# Fitting a minibinder to the penicillinase repressor

A lone tryptophan stands out among the residues of a largely helical site on the bacterial penicillinase repressor, the target of this 63-residue minibinder. All structures and outcomes here are computed predictions, and none was measured in a laboratory.

Target sequence: MANKQVEISMAEWDVMNIIWGKKSVSANEIVVEIQKYKEVSDKTIRTLITRLYKKEIIKRYKSENIYFYSSNIKEDDIKMKTAKTFLNKLYGGDMKSLVLNFAKNEELNNKEIEELRDILNDISKK

Starting binder: PPLRPELVRLADFFAQVLGPSDPDARDTTIAYRDARRRGEVTNEIARDAVMAQFRYLEREARD

Computed backbone of the complex, before any changes:
Amino acid sequence: MANKQVEISMAEWDVMNIIWGKKSVSANEIVVEIQKYKEVSDKTIRTLITRLYKKEIIKRYKSENIYFYSSNIKEDDIKMKTAKTFLNKLYGGDMKSLVLNFAKNEELNNKEIEELRDILNDISKK
Amino acid sequence: PPLRPELVRLADFFAQVLGPSDPDARDTTIAYRDARRRGEVTNEIARDAVMAQFRYLEREARD
Repeated sequence: MANKQVEISMAEWDVMNIIWGKKSVSANEIVVEIQKYKEVSDKTIRTLITRLYKKEIIKRYKSENIYFYSSNIKEDDIKMKTAKTFLNKLYGGDMKSLVLNFAKNEELNNKEIEELRDILNDISKK
Repeated sequence: PPLRPELVRLADFFAQVLGPSDPDARDTTIAYRDARRRGEVTNEIARDAVMAQFRYLEREARD
């Protein structure tokens, strides 16, 4: 892994999720995939790709005069770290505490409580 | 019923960060994003999206 900044902006997460979902992907392909669900310009997406490349979060290689991008960081590692950091700002706890705080704050119905109980049981089993 | 801002903030974060790449949360995440884009989010839609992503986090914590 590159020894650089590993912070990914909210806008950059769309790009990373496309790249992680494919082994190798062109900028055009990233644009097409994001535009299926988000109203954002081609130019904006290409800027995000360039920022991620300059941060060494993604790498590229050239094939048939087209750049293809792949990730320098492991998806699971950064997603868990980022999710934990964000949820600490809202709920201030470990995974079990996070789920309990969510249930408490959202006034869950009986079905939702049962689902959350199942989640907590799974967490407890390791 | 009025949308709960904290629920929507959490659903937005999960949809953005965890995204549709996780097969088990994919449909729910796409549905949430579509509802968000159309201004049709309900507390139920947002809650469903958050619950799916909690399951994903639970699986990843086990690894």

Each variant makes one mutation in the working design, the best binder so far, and is compared with it.

## The opening loop and helix 1

The starting binder cannot be placed reliably on the target, so its loop residue Arg4 has no defined partners. What does R4N do?

Result: The modelled interaction gets much stronger, and R4N enters the working design. Asn4 hydrogen-bonds to target Asn101 and rests against Glu107, suggesting that a short polar side chain suits this spot.

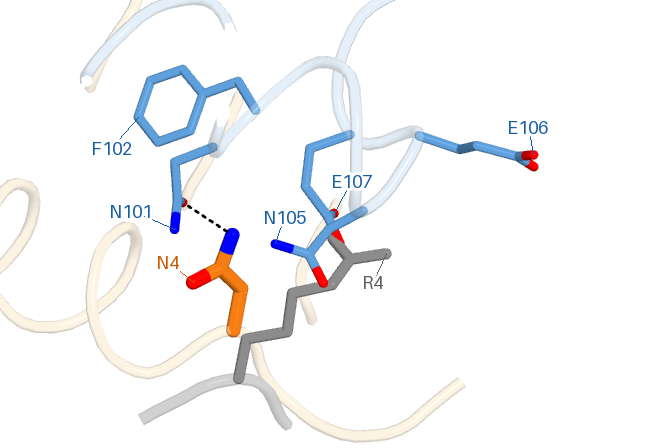
R4N near target Asn101 and Glu107, with the old side chain gray, the new one orange and target residues blue. The close-ups each come from a single predicted structure, whose polar contacts are dashed; some don't hold up in repeat predictions, and the text doesn't count them.

In binder helix 1, Leu18 lies against target Lys79 and makes a backbone hydrogen bond to it. How does L18H fare?

Result: It is predicted to be highly damaging, so Leu18 stays. The binder loses its reliable placement, perhaps because a polar ring substitutes poorly for leucine along lysine's hydrocarbon stem.

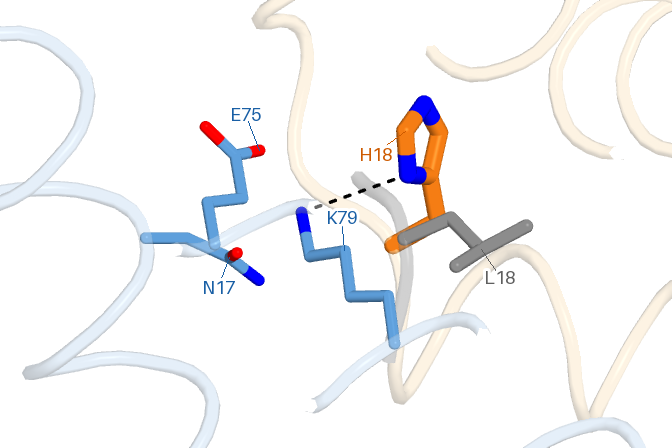
L18H beside target Asn17, Glu75 and Lys79.

Binder Arg9 only grazes target Phe86 and Leu90. What follows from R9T?

Result: This mutation is expected to reduce affinity and is dropped. Thr9 skims Phe86 alone. Elsewhere, binder Arg47 gains a salt bridge to target Glu112, while binder Glu6 and Gln16 lose contacts with target Asn101 and Lys38, respectively. The cost may be indirect.

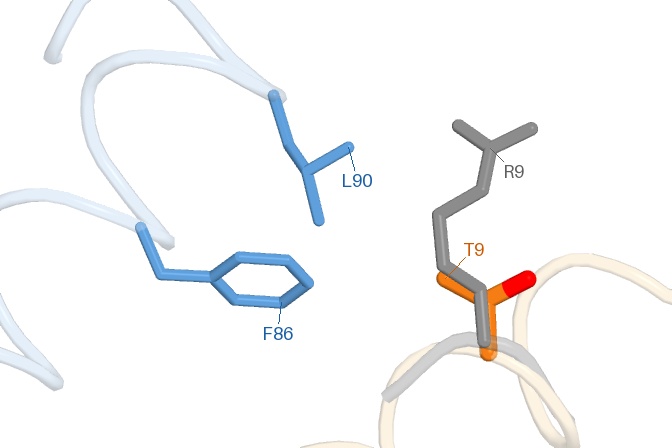
R9T with target Phe86 and Leu90.

## Helices 2 and 3

Ala61, in binder helix 3, touches target Lys126. What happens with A61I?

Result: The modelled interaction gets much weaker, and alanine remains. Ile61 also reaches target Lys84 and Ile123, but binder Gln16 and Val17 lose hydrogen bonds. Extra bulk here may shift helix 1 on the target.

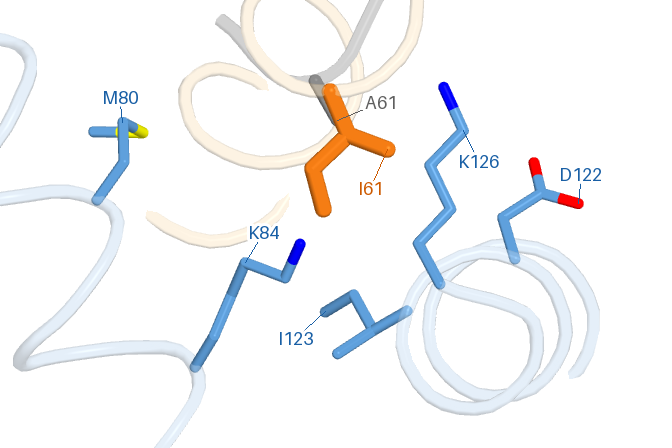
A61I among target Lys84, Ile123 and Lys126.

Binder Met51 nestles against target Leu108, Glu115 and Leu116. How does M51R compare?

Result: A large loss of affinity is predicted, so Met51 is retained. No dependable arrangement of the complex emerges. Placing a charge against leucines probably costs more than the nearby glutamate can repay.

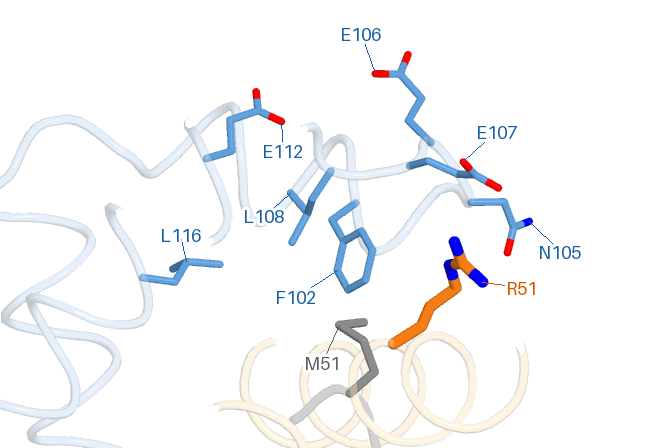
M51R near target Leu108, Glu112 and Leu116.

From binder helix 2, Arg33 leans on target Tyr37. What is the effect of R33S?

Result: The mutation is predicted to be very damaging and is discarded. Ser33 keeps no consistent contact with the target, presumably because it is too short to reach the tyrosine.

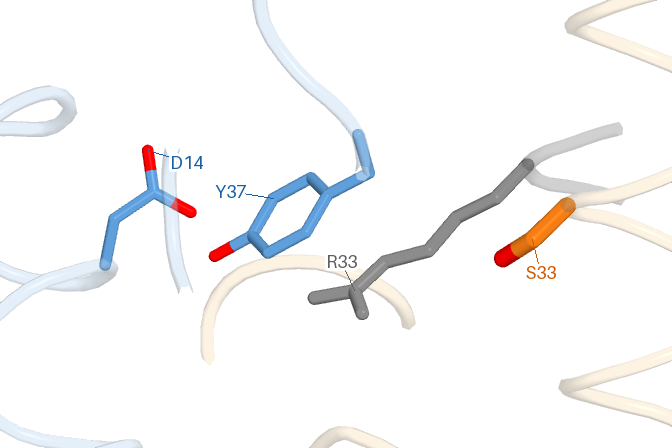
R33S with target Asp14 and Tyr37.

Glu58 of binder helix 3 touches target Ile119 and lies near Asp122, another acidic residue. What does E58R change?

Result: It is expected to enhance affinity and joins the working design. Arg58 still touches Ile119 and forms a salt bridge with Asp122, so the likely benefit is repulsion turned into attraction.

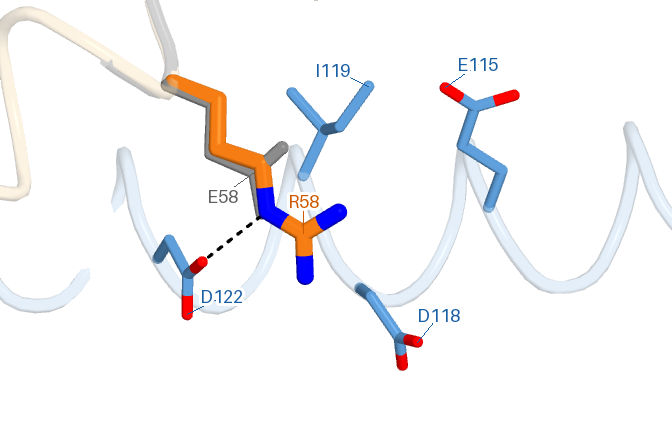
E58R beside target Ile119 and Asp122.

## Along the face of helix 1

Binder Leu7 sits against target Phe102. How does L7Y turn out?

Result: Tyrosine is predicted to be tolerated without a clear gain, so Leu7 stays. Tyr7 contacts target Phe102 and Glu107 and hydrogen-bonds to the Phe102 backbone. Hydrogen bonds lost by binder Asn4 and Ser21 may offset these gains.

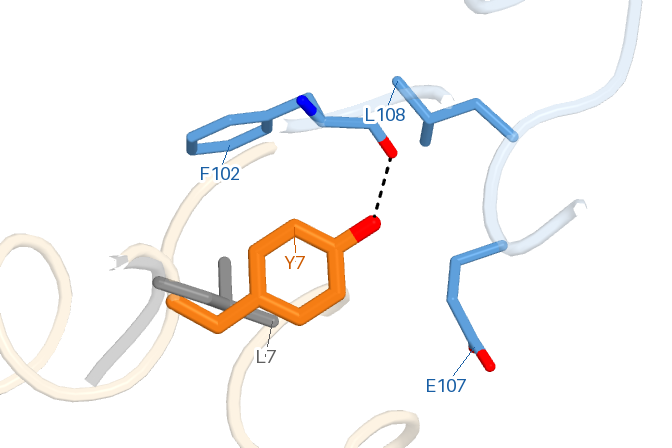
L7Y near target Phe102 and Glu107.

Binder Gln16 touches target Met10 and hydrogen-bonds to its backbone, to Asp14 and to Lys38, with a backbone bond to Asn17 as well. What comes of Q16M?

Result: Predicted affinity falls sharply, and glutamine is kept. Met16 preserves only the packing against Met10. Although similar in length, methionine lacks the amide that both donates and accepts hydrogen bonds, a likely cause of the loss.

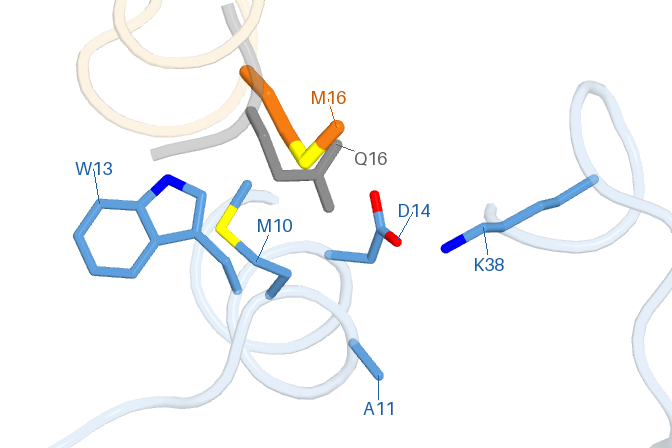
Q16M with target Met10, Asp14 and Lys38.

Binder Leu10 meets target Phe86 and Phe102. What does the switch to its isomer, L10I, bring?

Result: The modelled interaction gets stronger, and L10I is carried forward. Ile10 contacts target Phe86 and Leu90, while binder Glu6 gains a hydrogen bond to target Tyr91. Branching nearer the backbone may fit this hydrophobic patch better.

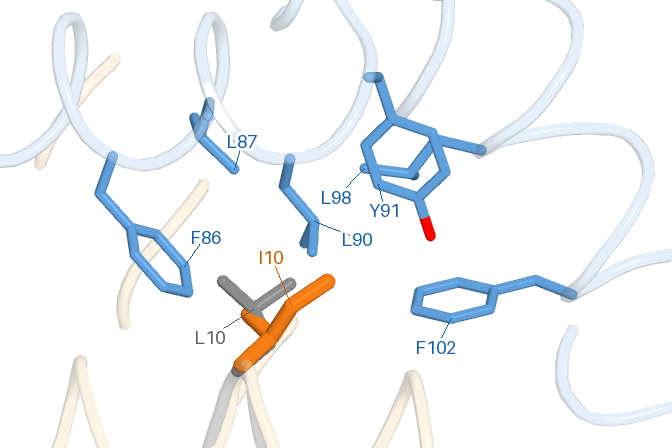
L10I among target Phe86, Leu90 and Phe102.

Binder Val17 is tucked against target Met10, Trp13 and Thr82, with a backbone hydrogen bond to target Asn17. How does V17I fare?

Result: It is expected to reduce affinity greatly and is not kept. Ile17 has the same packing partners, but the backbone bond disappears, as does the bond from binder Gln16 to target Lys38. The space may be too tight for another carbon.

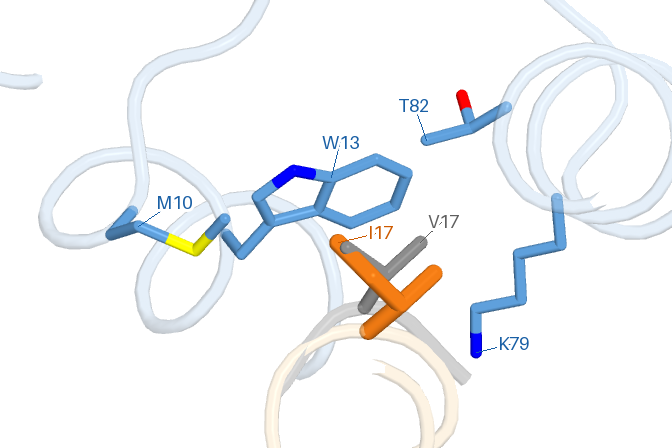
V17I beside target Met10, Trp13 and Thr82.

Binder Gln16 still bonds to target Asp14, Lys38 and the Met10 backbone. What happens with Q16I?

Result: The modelled interaction weakens, leaving the working design unchanged. Ile16 touches target Met10 and Trp13 and makes a backbone bond to Asn17, which apparently compensates only partly for the amide's hydrogen bonds.

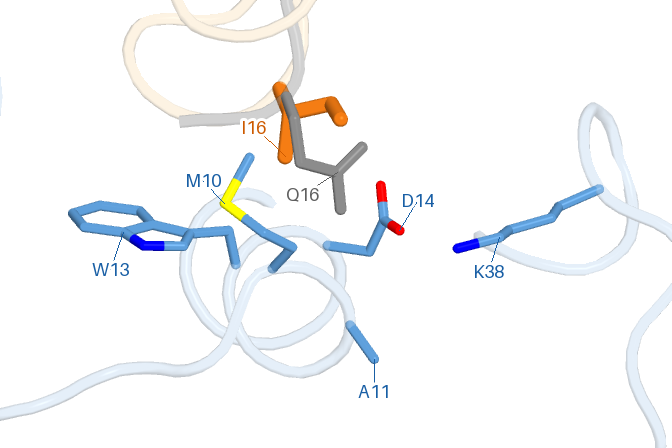
Q16I near target Met10, Trp13 and Asp14.

Q16F puts an aromatic ring where that glutamine meets target Met10, Asp14 and Lys38. What is the outcome?

Result: The ring is predicted to be severely damaging, and Gln16 remains. Phe16 touches only Met10, and neighboring binder Val17 loses contacts too. Once more, the missing hydrogen bonds probably matter.

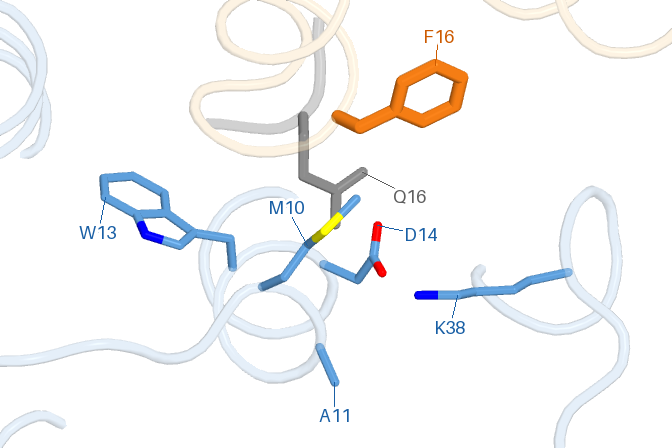
Q16F with target Met10, Asp14 and Lys38.

What does V17N do where the binder's valine contacts target Met10, Trp13 and Thr82?

Result: Computed affinity drops steeply, so valine stays. The new asparagine merely brushes Trp13 and Thr82, and binder Gln16 loses its bonds to target Met10 and Asp14. Taken with V17I, this suggests that the position needs both small size and nonpolar character.

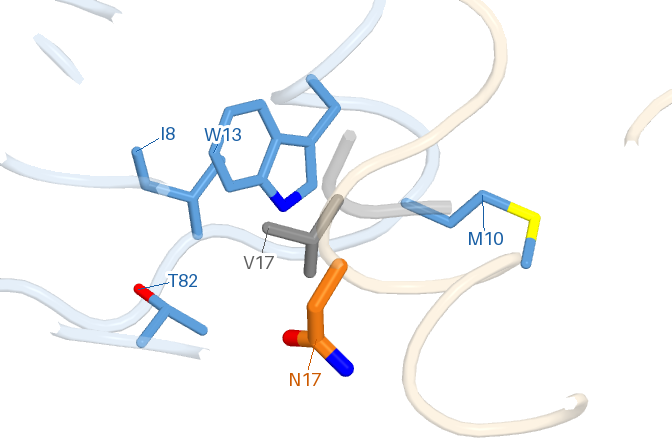
V17N among target Met10, Trp13 and Thr82.

## Helix 3 against the target's helices

Binder Leu57 fits against target Met80, Ala83 and Ile123. How does L57Y compare?

Result: A much weaker modelled interaction rules it out. Tyr57 keeps those partners and adds a hydrogen bond to the backbone of target Lys79, yet binder Gln16, Val17 and Arg33 all lose contacts. The larger ring may push the binder out of alignment.

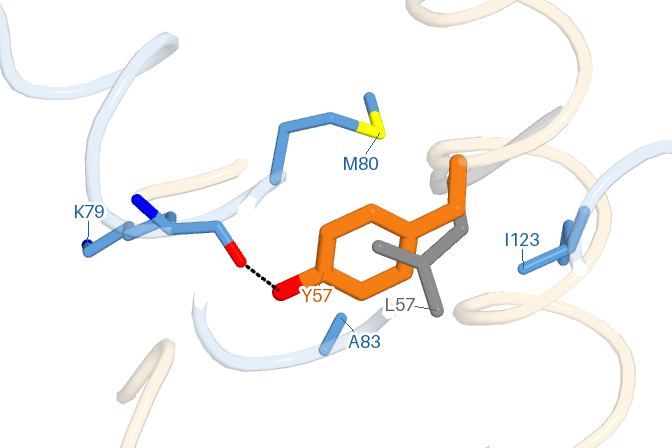
L57Y beside target Lys79, Met80, Ala83 and Ile123.

## Around the target's Glu107 loop

Binder Asn4 hydrogen-bonds to target Asn101. What follows from N4T?

Result: Predicted affinity is essentially unchanged, and the working design keeps Asn4. Thr4 touches target Asn105 and hydrogen-bonds to Glu107, so one small polar residue seems able to replace another by finding different partners.

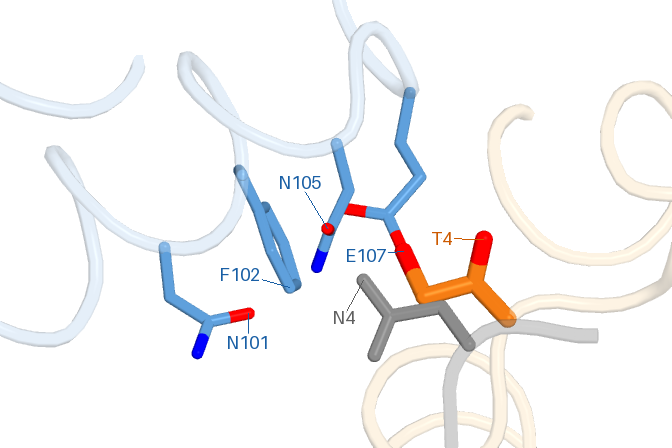
N4T near target Asn101, Asn105 and Glu107.

Binder Leu7 now contacts both Phe102 and Glu107 of the target. What is the effect of L7V?

Result: It is expected to reduce affinity substantially and is set aside. Val7 touches Phe102 but no longer Glu107. Since tyrosine is tolerated here, valine may simply lack the reach.

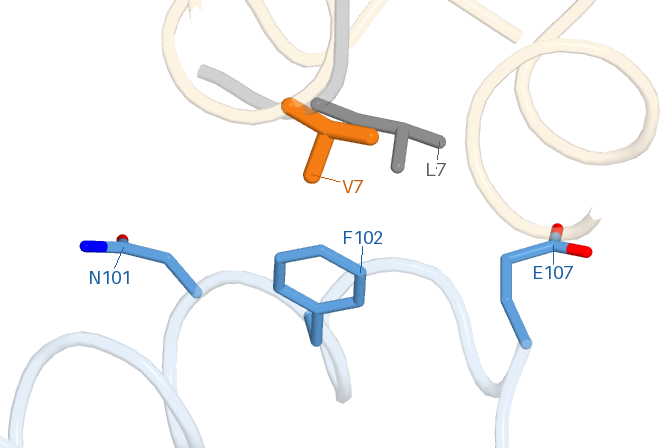
L7V with target Asn101, Phe102 and Glu107.

Arg47, in binder helix 3, lies along target Glu107 and Leu108 and hydrogen-bonds to the Glu107 backbone. How does R47P turn out?

Result: Proline is predicted to be strongly damaging, so Arg47 remains. Pro47 only rests against Glu107. Losing the hydrogen bond probably hurts, and proline, which has no backbone NH, may also distort the helix.

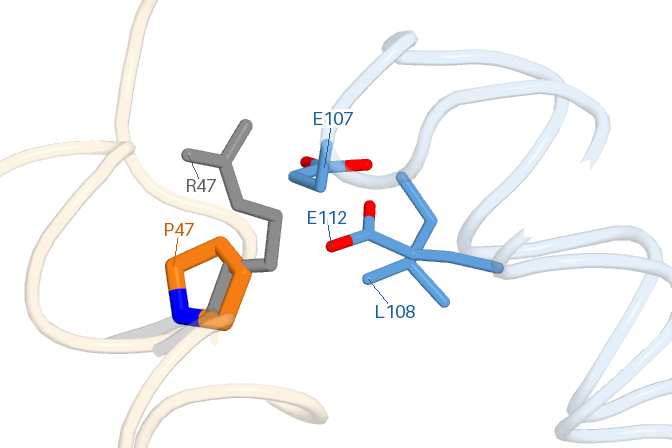
R47P beside target Glu107, Leu108 and Glu112.

## Beside the target's Asp76

Glu60 of binder helix 3 touches target Asp76, and both are negatively charged. What does E60V do?

Result: The mutation is predicted to be advantageous and is adopted. Val60 contacts target Asp76 and Met80, and binder Tyr56 now touches Asp76 too. Relief of repulsion and added nonpolar contact may both contribute.

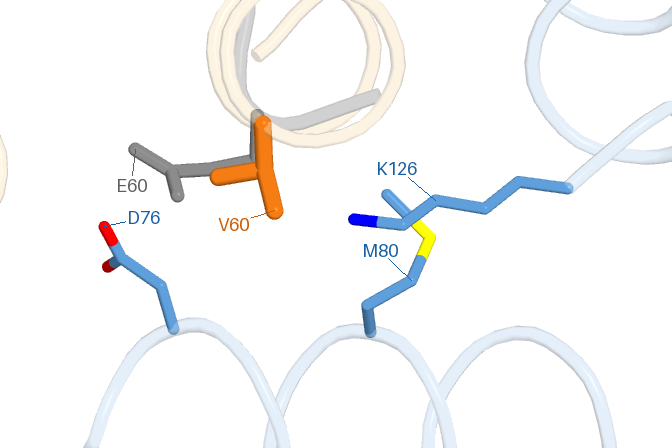
E60V near target Asp76 and Met80.

## The whole interface

The best design overall combines R4N, L10I, E58R and E60V. Its interface is modelled with confidence, and its predicted interaction is far stronger than that of the starting binder.

Final binder: PPLNPELVRIADFFAQVLGPSDPDARDTTIAYRDARRRGEVTNEIARDAVMAQFRYLRRVARD

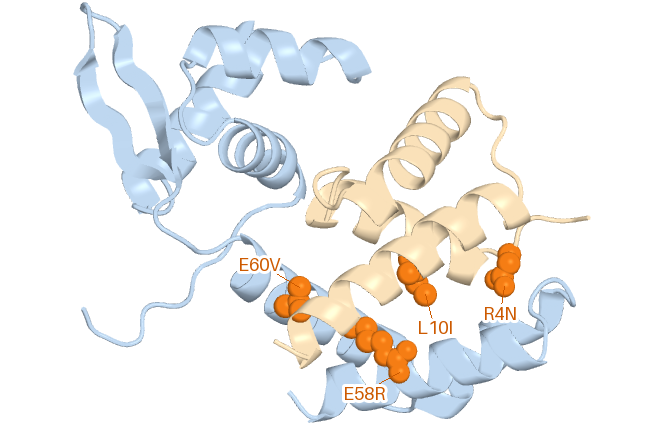
The final complex, with the target pale blue, the binder pale orange and side chains that differ from the start as orange spheres.

## What this target wants from a binder

The predictions favor closely fitted nonpolar side chains on binder helices 1 and 3. Ile10 and Phe13 cover target Phe86, Val17 fits beside target Trp13, and Leu18 lies along target Lys79. Position 7 does best with leucine or tyrosine against target Phe102. On helix 3, Met51, Phe54 and Leu57 cover a surface that includes target Met80, Leu116 and Ile123. The roles of binder Phe13 and Phe54 rest on modelled contacts alone.

Among polar residues, the predictions favor glutamine at binder position 16, for target Met10, Asp14 and Lys38, and asparagine or threonine at position 4. Arginine is preferred over the alternatives tried at 9, 33 and 47. Near the target's aspartates, glutamate is disfavored: binder Arg58 suits Asp122, and Val60 suits Asp76.

The models argue against added bulk at binder positions 17, 57 and 61, polar or charged replacements at 17, 18 and 51, shorter side chains at 7 and 33, and proline at 47. They also suggest judging each mutation across the whole interface, since new local contacts can come with lost hydrogen bonds far away.